The target is bovine active breakpoint cluster region-related protein (ABR).

Target sequence: VKISVVTKRERSKVPYIVRQCVEEVEKRGIEEVGIYRISGVATDIQALKAVFDANNKDILLMLSDMDINAIAGTLKLYFRELPEPLLTDRLYPAFMEGIALSDPAAKENCMMHLLRSLPDPNLITFLFLLEHLKRVAEKEPVNKMSLHNLATVFGPTLLRPSEVESKAHLTSAADIWSHDVMAQVQVLLYYLQHPPISF

Starting antibody Fv, numbered sequentially along each chain: VH: EVQLVQSGGGLVKPGGSLRLSCAASGFTFSDYYMNWVRQAPGKGLEWVSYISYSGDYTDYADSVKGRFTISRDNAKNSLYLQMNSLRAEDTAVYYCARELVLSGYYGAFDIWGQGTMVTVSS VL: DIQMTQSPSSVSASIGDRVTITCRASQSISSYLNWYQQKPGKAPKLLIYAASSLQSGVPSRFSGSGSGTYFTLTISSLQAEDFAVYFCQQYYSTPYTFGGGTKVDIK

In silico complex, binder last:
């Protein structure tokens, strides 16, 4: 289900699953070594995702009792399973071009314009996530998660080519794949290092 | 210098219409969700509506849904509230409000207009 | 809709007093709560967002606390300019709803 549909249905600017997972990580996971990098138990992740999908009244109890790495994994799974990536497949080519710009002023202008081109629910959810990831990185001495580590985890999750564009890359896949993944990481890293203070 | 200047209030009969305006200055208007909040004389505050950055996404209090339409013109730095089928219970001071934008935070109203009075009376 | 119940409805206090205002939500709203001050004839002014975060330019004698369904605004040492009406507001979901207000009057 698209984020714009979820936020309209929930009458909230950020999806409930995103808000609840982030809140729990902020409470119990900010000092967890390897948060977001260490995998939680897959059956726990699927169970929590199913409870959120069903809007089950037991969500809050389940969150309080669940391993924090499974909660972090549920957040990652949510973004991975979106029918359209958070940064949209429509803008994927533009993000790839923008991050490749060599002139710092041109790159900044392009990258900030791309954010403003997102649908409004996508933008506000991305900024919500971005601020959370910055807070995680501020605790790197304890949790061992740098901005680069977080960009590696979330870059390819949030920014993906469409199925049509993916099929168009059916040639030397190993080299093309490596370049795209590196660029996806660099896009998220760019925003973590150059966060919009205000629009 | 950040300010919201309102206009368009007045006296109207039940069933009538009014359009409220809110002009923004001193900040980049298109970077903010905007809201309308009203306050009946001697009463508390009631949220009326919001509109997203682009204007593509809106929501309304149930009491005004179908009768009021929020809109914005980012080129003119202006927010509007079209009020149709007005009722006596719509009588209030109407405030426009800028929604606080800090990276990753929302839902607080940090800049308010001066308010405009709407009176719906026979 | 999420109902916000504020108490007391009014309080008489002297300069220097500690004043505590409470706000209860009809369901959990996490920390998605703001506090506003309103003086007669004026628009509300944001004091606290996210339950406990002090807005820029607001004196440190104001503080907020709470989460879930129970929240407080505390004025540690009341000043002359603090006589006003105070409102809580949830932003967990729309319709955003306000408490009924607490009037702080000079004793």

Every structure and binding outcome here comes from computation, not from experimental measurement.

Problem: Heavy-chain Leu102, in CDR-H3, has no steady contact with the target. How does L102R compare with the starting design, the first reference?

Solution: It comes out far behind in the prediction and is dropped. No reliable pose emerges, so contacts cannot explain the result. An added positive charge may be unwelcome in a loop that already meets target Lys13, unless something balances it.

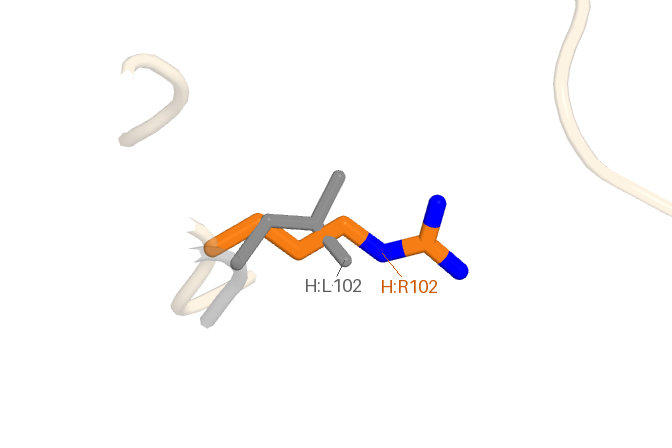
Heavy-chain L102R, with the old binder overlaid on the new pose, the old side chain gray and the new orange; target residues, blue elsewhere, are too distant to appear. Each close-up shows one of several predicted models, with close polar atoms joined by dashes; the description keeps to bonds found in a majority of the models.

Problem: Light-chain Thr94, in CDR-L3, rests against target Arg11 and hydrogen-bonds to it, including backbone to backbone. What does T94Y do?

Solution: It is slightly superior by the score and becomes the reference. The tyrosine keeps the backbone bond and packing, and trades the other hydrogen bond for one to target Lys13. Its longer reach may help, although heavy-chain Tyr50 stops resting on that lysine.

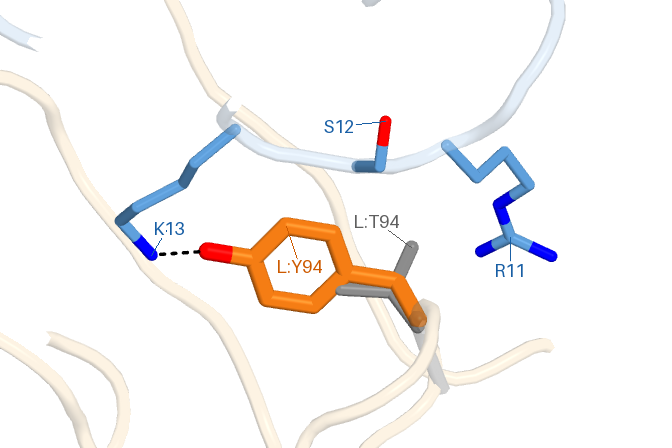
Light-chain T94Y beside target Arg11, Ser12 and Lys13.

Problem: Heavy-chain Tyr32 in CDR-H1 grazes target Phe199. In CDR-H3, Val101 lies against target Ile124, and Tyr106 against target Lys13, Val14 and Phe128. How does heavy-chain Y32T+V101W+Y106W fare?

Solution: It scores about level, so the reference stays. Both tryptophans retain the old contacts, with heavy-chain Trp101 adding target Leu127 and Glu131, and heavy-chain Trp106 adding target Arg19. The threonine finds no lasting partner. Wider aromatic coverage brings no net gain in this combination.

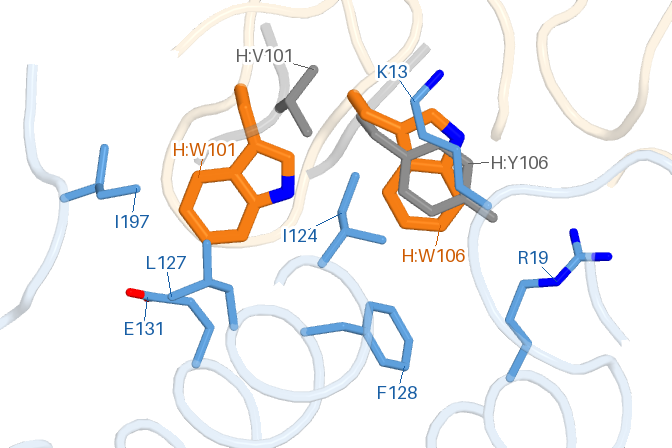
Heavy-chain V101W+Y106W among target Lys13, Arg19, Ile124, Leu127, Phe128 and Glu131.

Problem: Heavy-chain Ser54 in CDR-H2 hydrogen-bonds to target Asp120, and heavy-chain Gly104 in CDR-H3 skims target Leu127, Phe128 and Glu131. Light-chain Tyr32 in CDR-L1 leans on target Arg19. What follows from heavy-chain S54R+G104N with light-chain Y32D?

Solution: The trial comes out slightly behind in the prediction and is set aside. The new arginine and aspartate form salt bridges with target Asp120 and Arg19 respectively, while the asparagine makes no stable contact. However, the pose shifts and heavy-chain Asp31 loses its bridge to target Arg116, which may offset the new charge pairs.

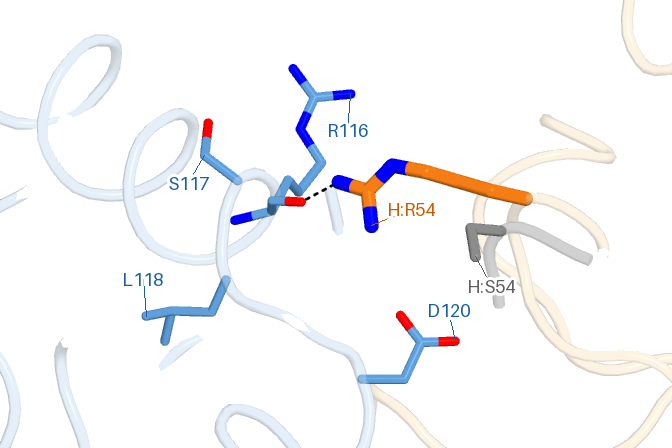
Heavy-chain S54R near target Arg116, Ser117, Leu118 and Asp120.

Problem: Heavy-chain Asp56 in CDR-H2 brushes target Asp120, and heavy-chain Gly107 in CDR-H3 has no regular partner. Light-chain Tyr94 contacts target Arg11 and Lys13. What happens with heavy-chain D56S+G107D and light-chain Y94T?

Solution: The score is essentially unchanged, and so is the reference. Heavy-chain Asp107 forms a salt bridge with target Lys13, and the restored threonine bonds to target Arg11. The new serine contacts nothing steadily, and nearby heavy-chain Ser54 loses its hydrogen bonds to target Asp120. Gains and losses plausibly cancel.

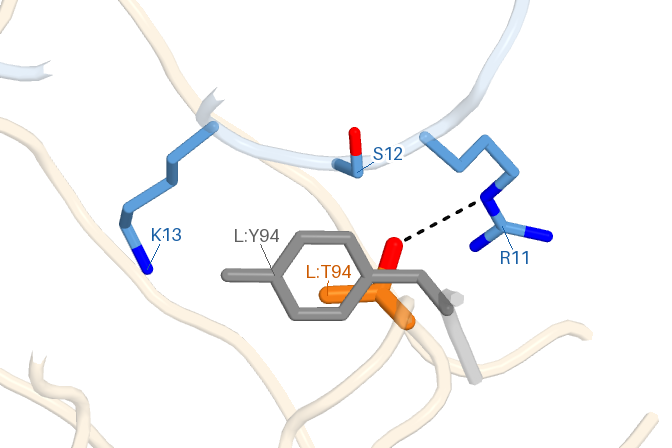
Light-chain Y94T beside target Arg11, Ser12 and Lys13.

Problem: In the reference, heavy-chain Leu102 sits against target Leu127, heavy-chain Gly107 lacks a partner, and light-chain Tyr94 meets target Arg11 and Lys13. How does heavy-chain L102R+G107D with light-chain Y94T compare?

Solution: This design is superior by the score, and all three mutations are carried forward. The arginine lies along target Ile197, the aspartate forms a salt bridge with target Lys13, and the threonine bonds to the backbone of target Arg11. Only G107D separates this sequence from the first trial, so the acid rescues the arginine variant, probably by anchoring the loop and balancing its charge.

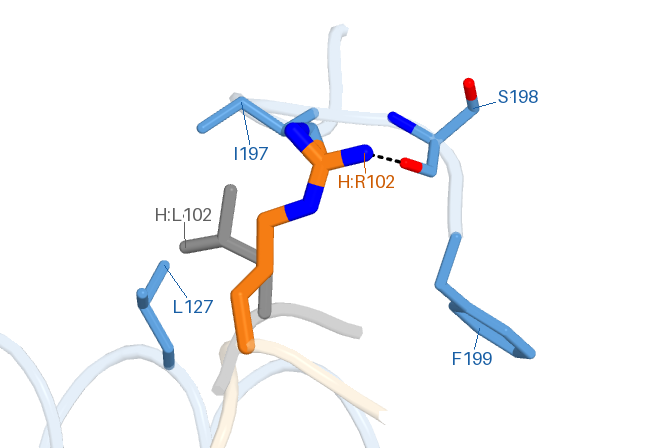
Heavy-chain L102R with target Leu127, Ile197, Ser198 and Phe199.

Problem: Heavy-chain Arg102 touches target Ile197, while heavy-chain Tyr106 now hydrogen-bonds to target Arg135. What is the effect of R102L+Y106R?

Solution: The pair is inferior by the score and is not kept. Heavy-chain Arg106 forms a salt bridge with target Glu131, but the leucine only grazes target Ile197. The binder also shifts, losing CDR-H2 contacts with target Lys13, Asp120 and Leu123, which may cost more than the bridge returns.

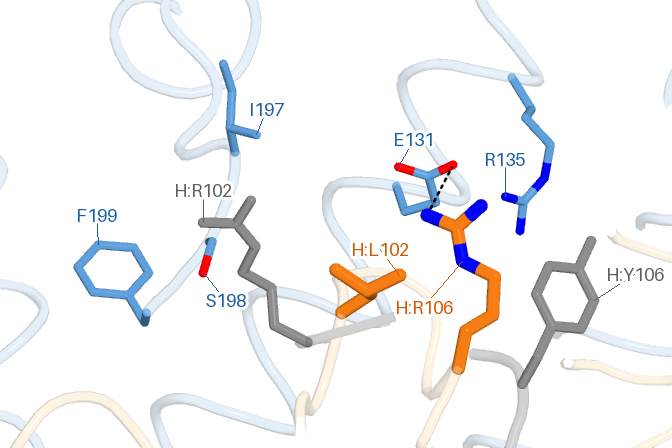
Heavy-chain R102L+Y106R with target Glu131, Arg135 and Ile197 through Phe199.

Problem: Heavy-chain Arg102 rests on target Ile197, and heavy-chain Asp107 pairs with target Lys13. Where does R102P+D107E land?

Solution: Far behind in the prediction, leaving the reference in place. With no trustworthy pose, there are no contacts to interpret. Proline restricts the backbone and glutamate lengthens the acid, so together they may disturb CDR-H3 in this sequence context, but neither can be blamed alone.

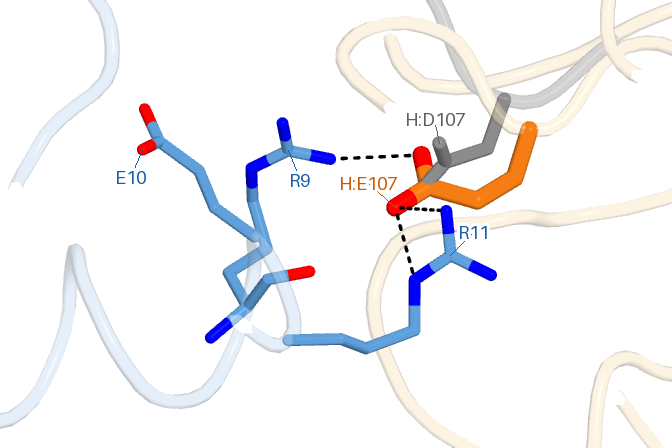
Heavy-chain D107E, with the old binder overlaid on the new pose, near target Arg9, Glu10 and Arg11.

Problem: Heavy-chain Asp56 skims target Asp120, heavy-chain Arg102 meets target Ile197, and light-chain Tyr91 in CDR-L3 brushes target Arg19. What comes of heavy-chain D56S+R102L with light-chain Y91S?

Solution: The variant comes out behind in the prediction and is discarded. Heavy-chain Ser56 still skims target Asp120, and the leucine just reaches target Phe199. Light-chain Ser91 has no steady contact, and light-chain Tyr32 stops leaning on target Arg19. The removed ring may have supported its neighbours, though losing the arginine could also matter.

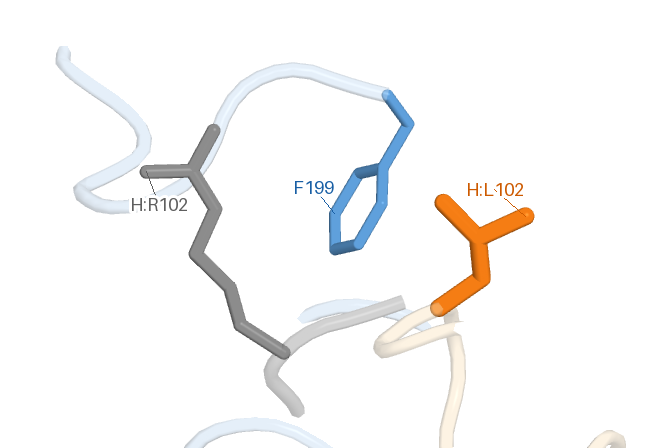
Heavy-chain R102L near target Phe199, with the old binder overlaid on the new pose.

Problem: Heavy-chain Asp31 in CDR-H1 now lightly touches target Arg116 and Ile197, heavy-chain Val101 grazes target Phe199, and heavy-chain Asp107 pairs with target Lys13. How does D31S+V101T+D107E fare?

Solution: It comes out ahead in the prediction and becomes the reference. The serine nestles against target Phe199 and hydrogen-bonds to its backbone, the glutamate preserves the salt bridge, and the threonine has no lasting contact. Heavy-chain Tyr53 also reaches target Phe199, and heavy-chain Arg102 gains a bond to the backbone of target Ile197. A closer fit to this terminal segment is a likely reason, though no mutation is isolated.

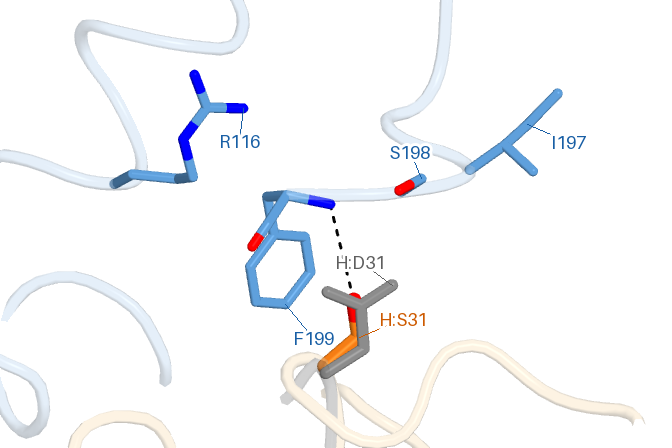
Heavy-chain D31S with target Arg116, Ile197, Ser198 and Phe199.

Problem: Heavy-chain Tyr50 in CDR-H2 lies against target Lys13. Light-chain Tyr32 covers target Arg19 and Glu23, hydrogen-bonding to the latter. What do heavy-chain Y50Q and light-chain Y32Q do together?

Solution: They are far inferior by the score, and the reference holds. The glutamines scarcely reach target Lys13 and Arg19, the pose moves, and heavy-chain Ser52 lets go of target Asp120. Glutamine can hydrogen-bond, but probably cannot replace the broad ring against which these long side chains rest.

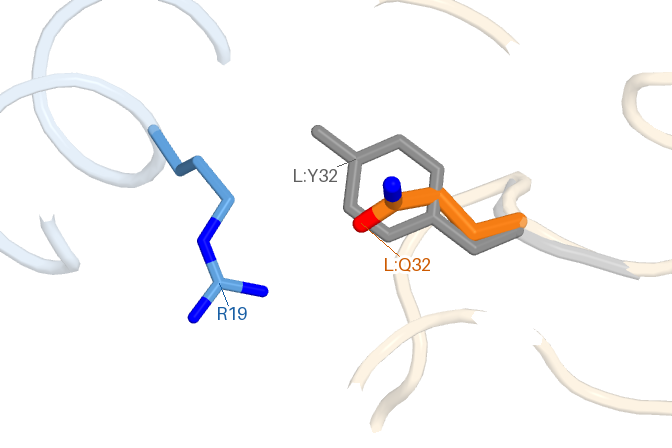
Light-chain Y32Q near target Arg19, with the old binder overlaid on the new pose.

Problem: Heavy-chain Ser54 hydrogen-bonds to target Asp120, which heavy-chain Asp56 brushes. Heavy-chain Arg102 bonds to the backbone of target Pro196 and Ile197. How does S54R+D56S+R102P compare?

Solution: It roughly ties in the prediction and is not adopted. Heavy-chain Arg54 forms a salt bridge with target Asp120 and bonds to the backbone of target Arg116 and Leu118. The new serine bonds to target Asp120, and the proline sits on target Phe199. These gains may merely replace the hydrogen bonds that proline cannot donate.

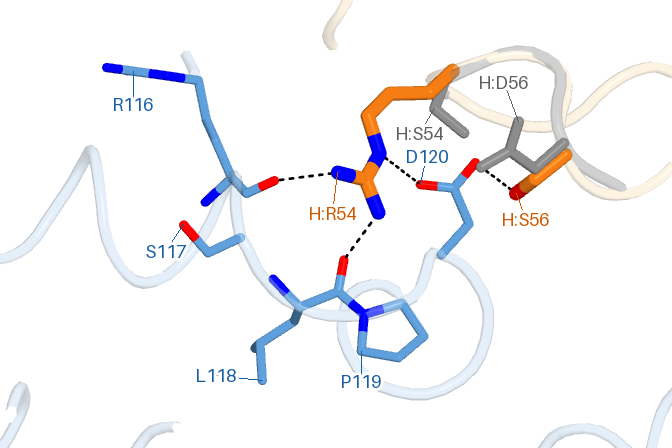
Heavy-chain S54R+D56S beside target Arg116 through Asp120.

Problem: Again, heavy-chain Asp56 brushes target Asp120, and heavy-chain Arg102 holds target Pro196 and Ile197. What does D56S+R102P do by itself?

Solution: It too scores about level, and the reference remains. The serine grazes target Asp120, and the proline lightly meets target Ile124, Leu127 and Phe199. S54R therefore seems to add little in the previous trial. Proline is also tolerated alongside heavy-chain Glu107 here, suggesting that their earlier setback depends on surrounding residues.

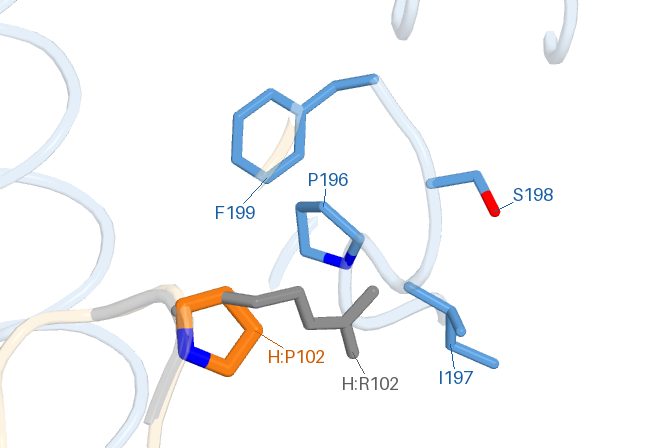
Heavy-chain R102P beside target Pro196 through Phe199.

Problem: Heavy-chain Tyr33 in CDR-H1 touches target Lys13 and Ile124, and heavy-chain Tyr53 in CDR-H2 covers target Asp120, Leu123, Ile124 and Phe199. Heavy-chain Tyr105 in CDR-H3 sits among target Val22, Phe128, Glu131, His132 and Arg135, hydrogen-bonding to target Glu26. What follows from Y33D+Y53V+Y105N?

Solution: The design falls far behind in the prediction and is rejected. No dependable pose is found. The smaller side chains probably remove too much packing surface, although each tyrosine's share is unknown.

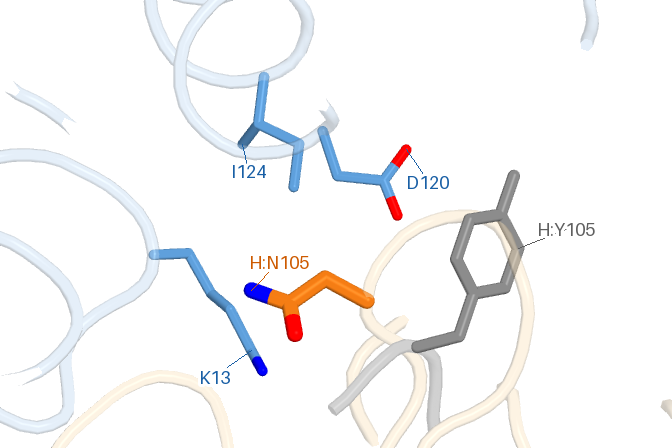
Heavy-chain Y105N, with the old binder overlaid on the new pose, near target Lys13, Asp120 and Ile124.

The best design carries heavy-chain D31S+V101T+L102R+G107E with the original light-chain sequence, and is far superior to the start by the score.

Final sequence: VH: EVQLVQSGGGLVKPGGSLRLSCAASGFTFSSYYMNWVRQAPGKGLEWVSYISYSGDYTDYADSVKGRFTISRDNAKNSLYLQMNSLRAEDTAVYYCARELTRSGYYEAFDIWGQGTMVTVSS VL: DIQMTQSPSSVSASIGDRVTITCRASQSISSYLNWYQQKPGKAPKLLIYAASSLQSGVPSRFSGSGSGTYFTLTISSLQAEDFAVYFCQQYYSTPYTFGGGTKVDIK

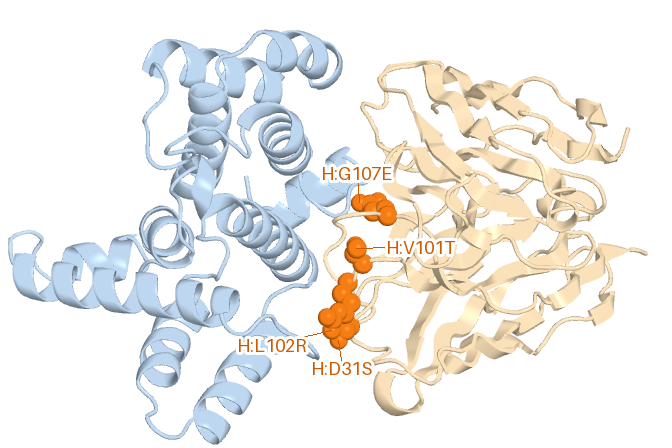
The final complex, with the target pale blue, the binder pale orange and side chains that differ from the start as orange spheres.

The predictions favor acids facing the target's basic loop: heavy-chain Asp59 and Asp62 for target Arg11, and heavy-chain Glu99 plus an acid at 107 for target Lys13. Small hydroxyl side chains, heavy-chain Ser52 and Ser54, suffice at target Asp120. Heavy-chain Ser31 and Arg102 donate hydrogen bonds to the target's terminal backbone, although proline can replace the arginine in some contexts.

They also favor keeping tyrosines at heavy-chain 33, 50, 53 and 105 and light-chain 32, tested only in groups, whose rings cover hydrophobic patches and the stems of charged side chains. They argue against shrinking those rings, introducing heavy-chain Arg102 without the acid at 107, and gaining salt bridges at the cost of established contacts.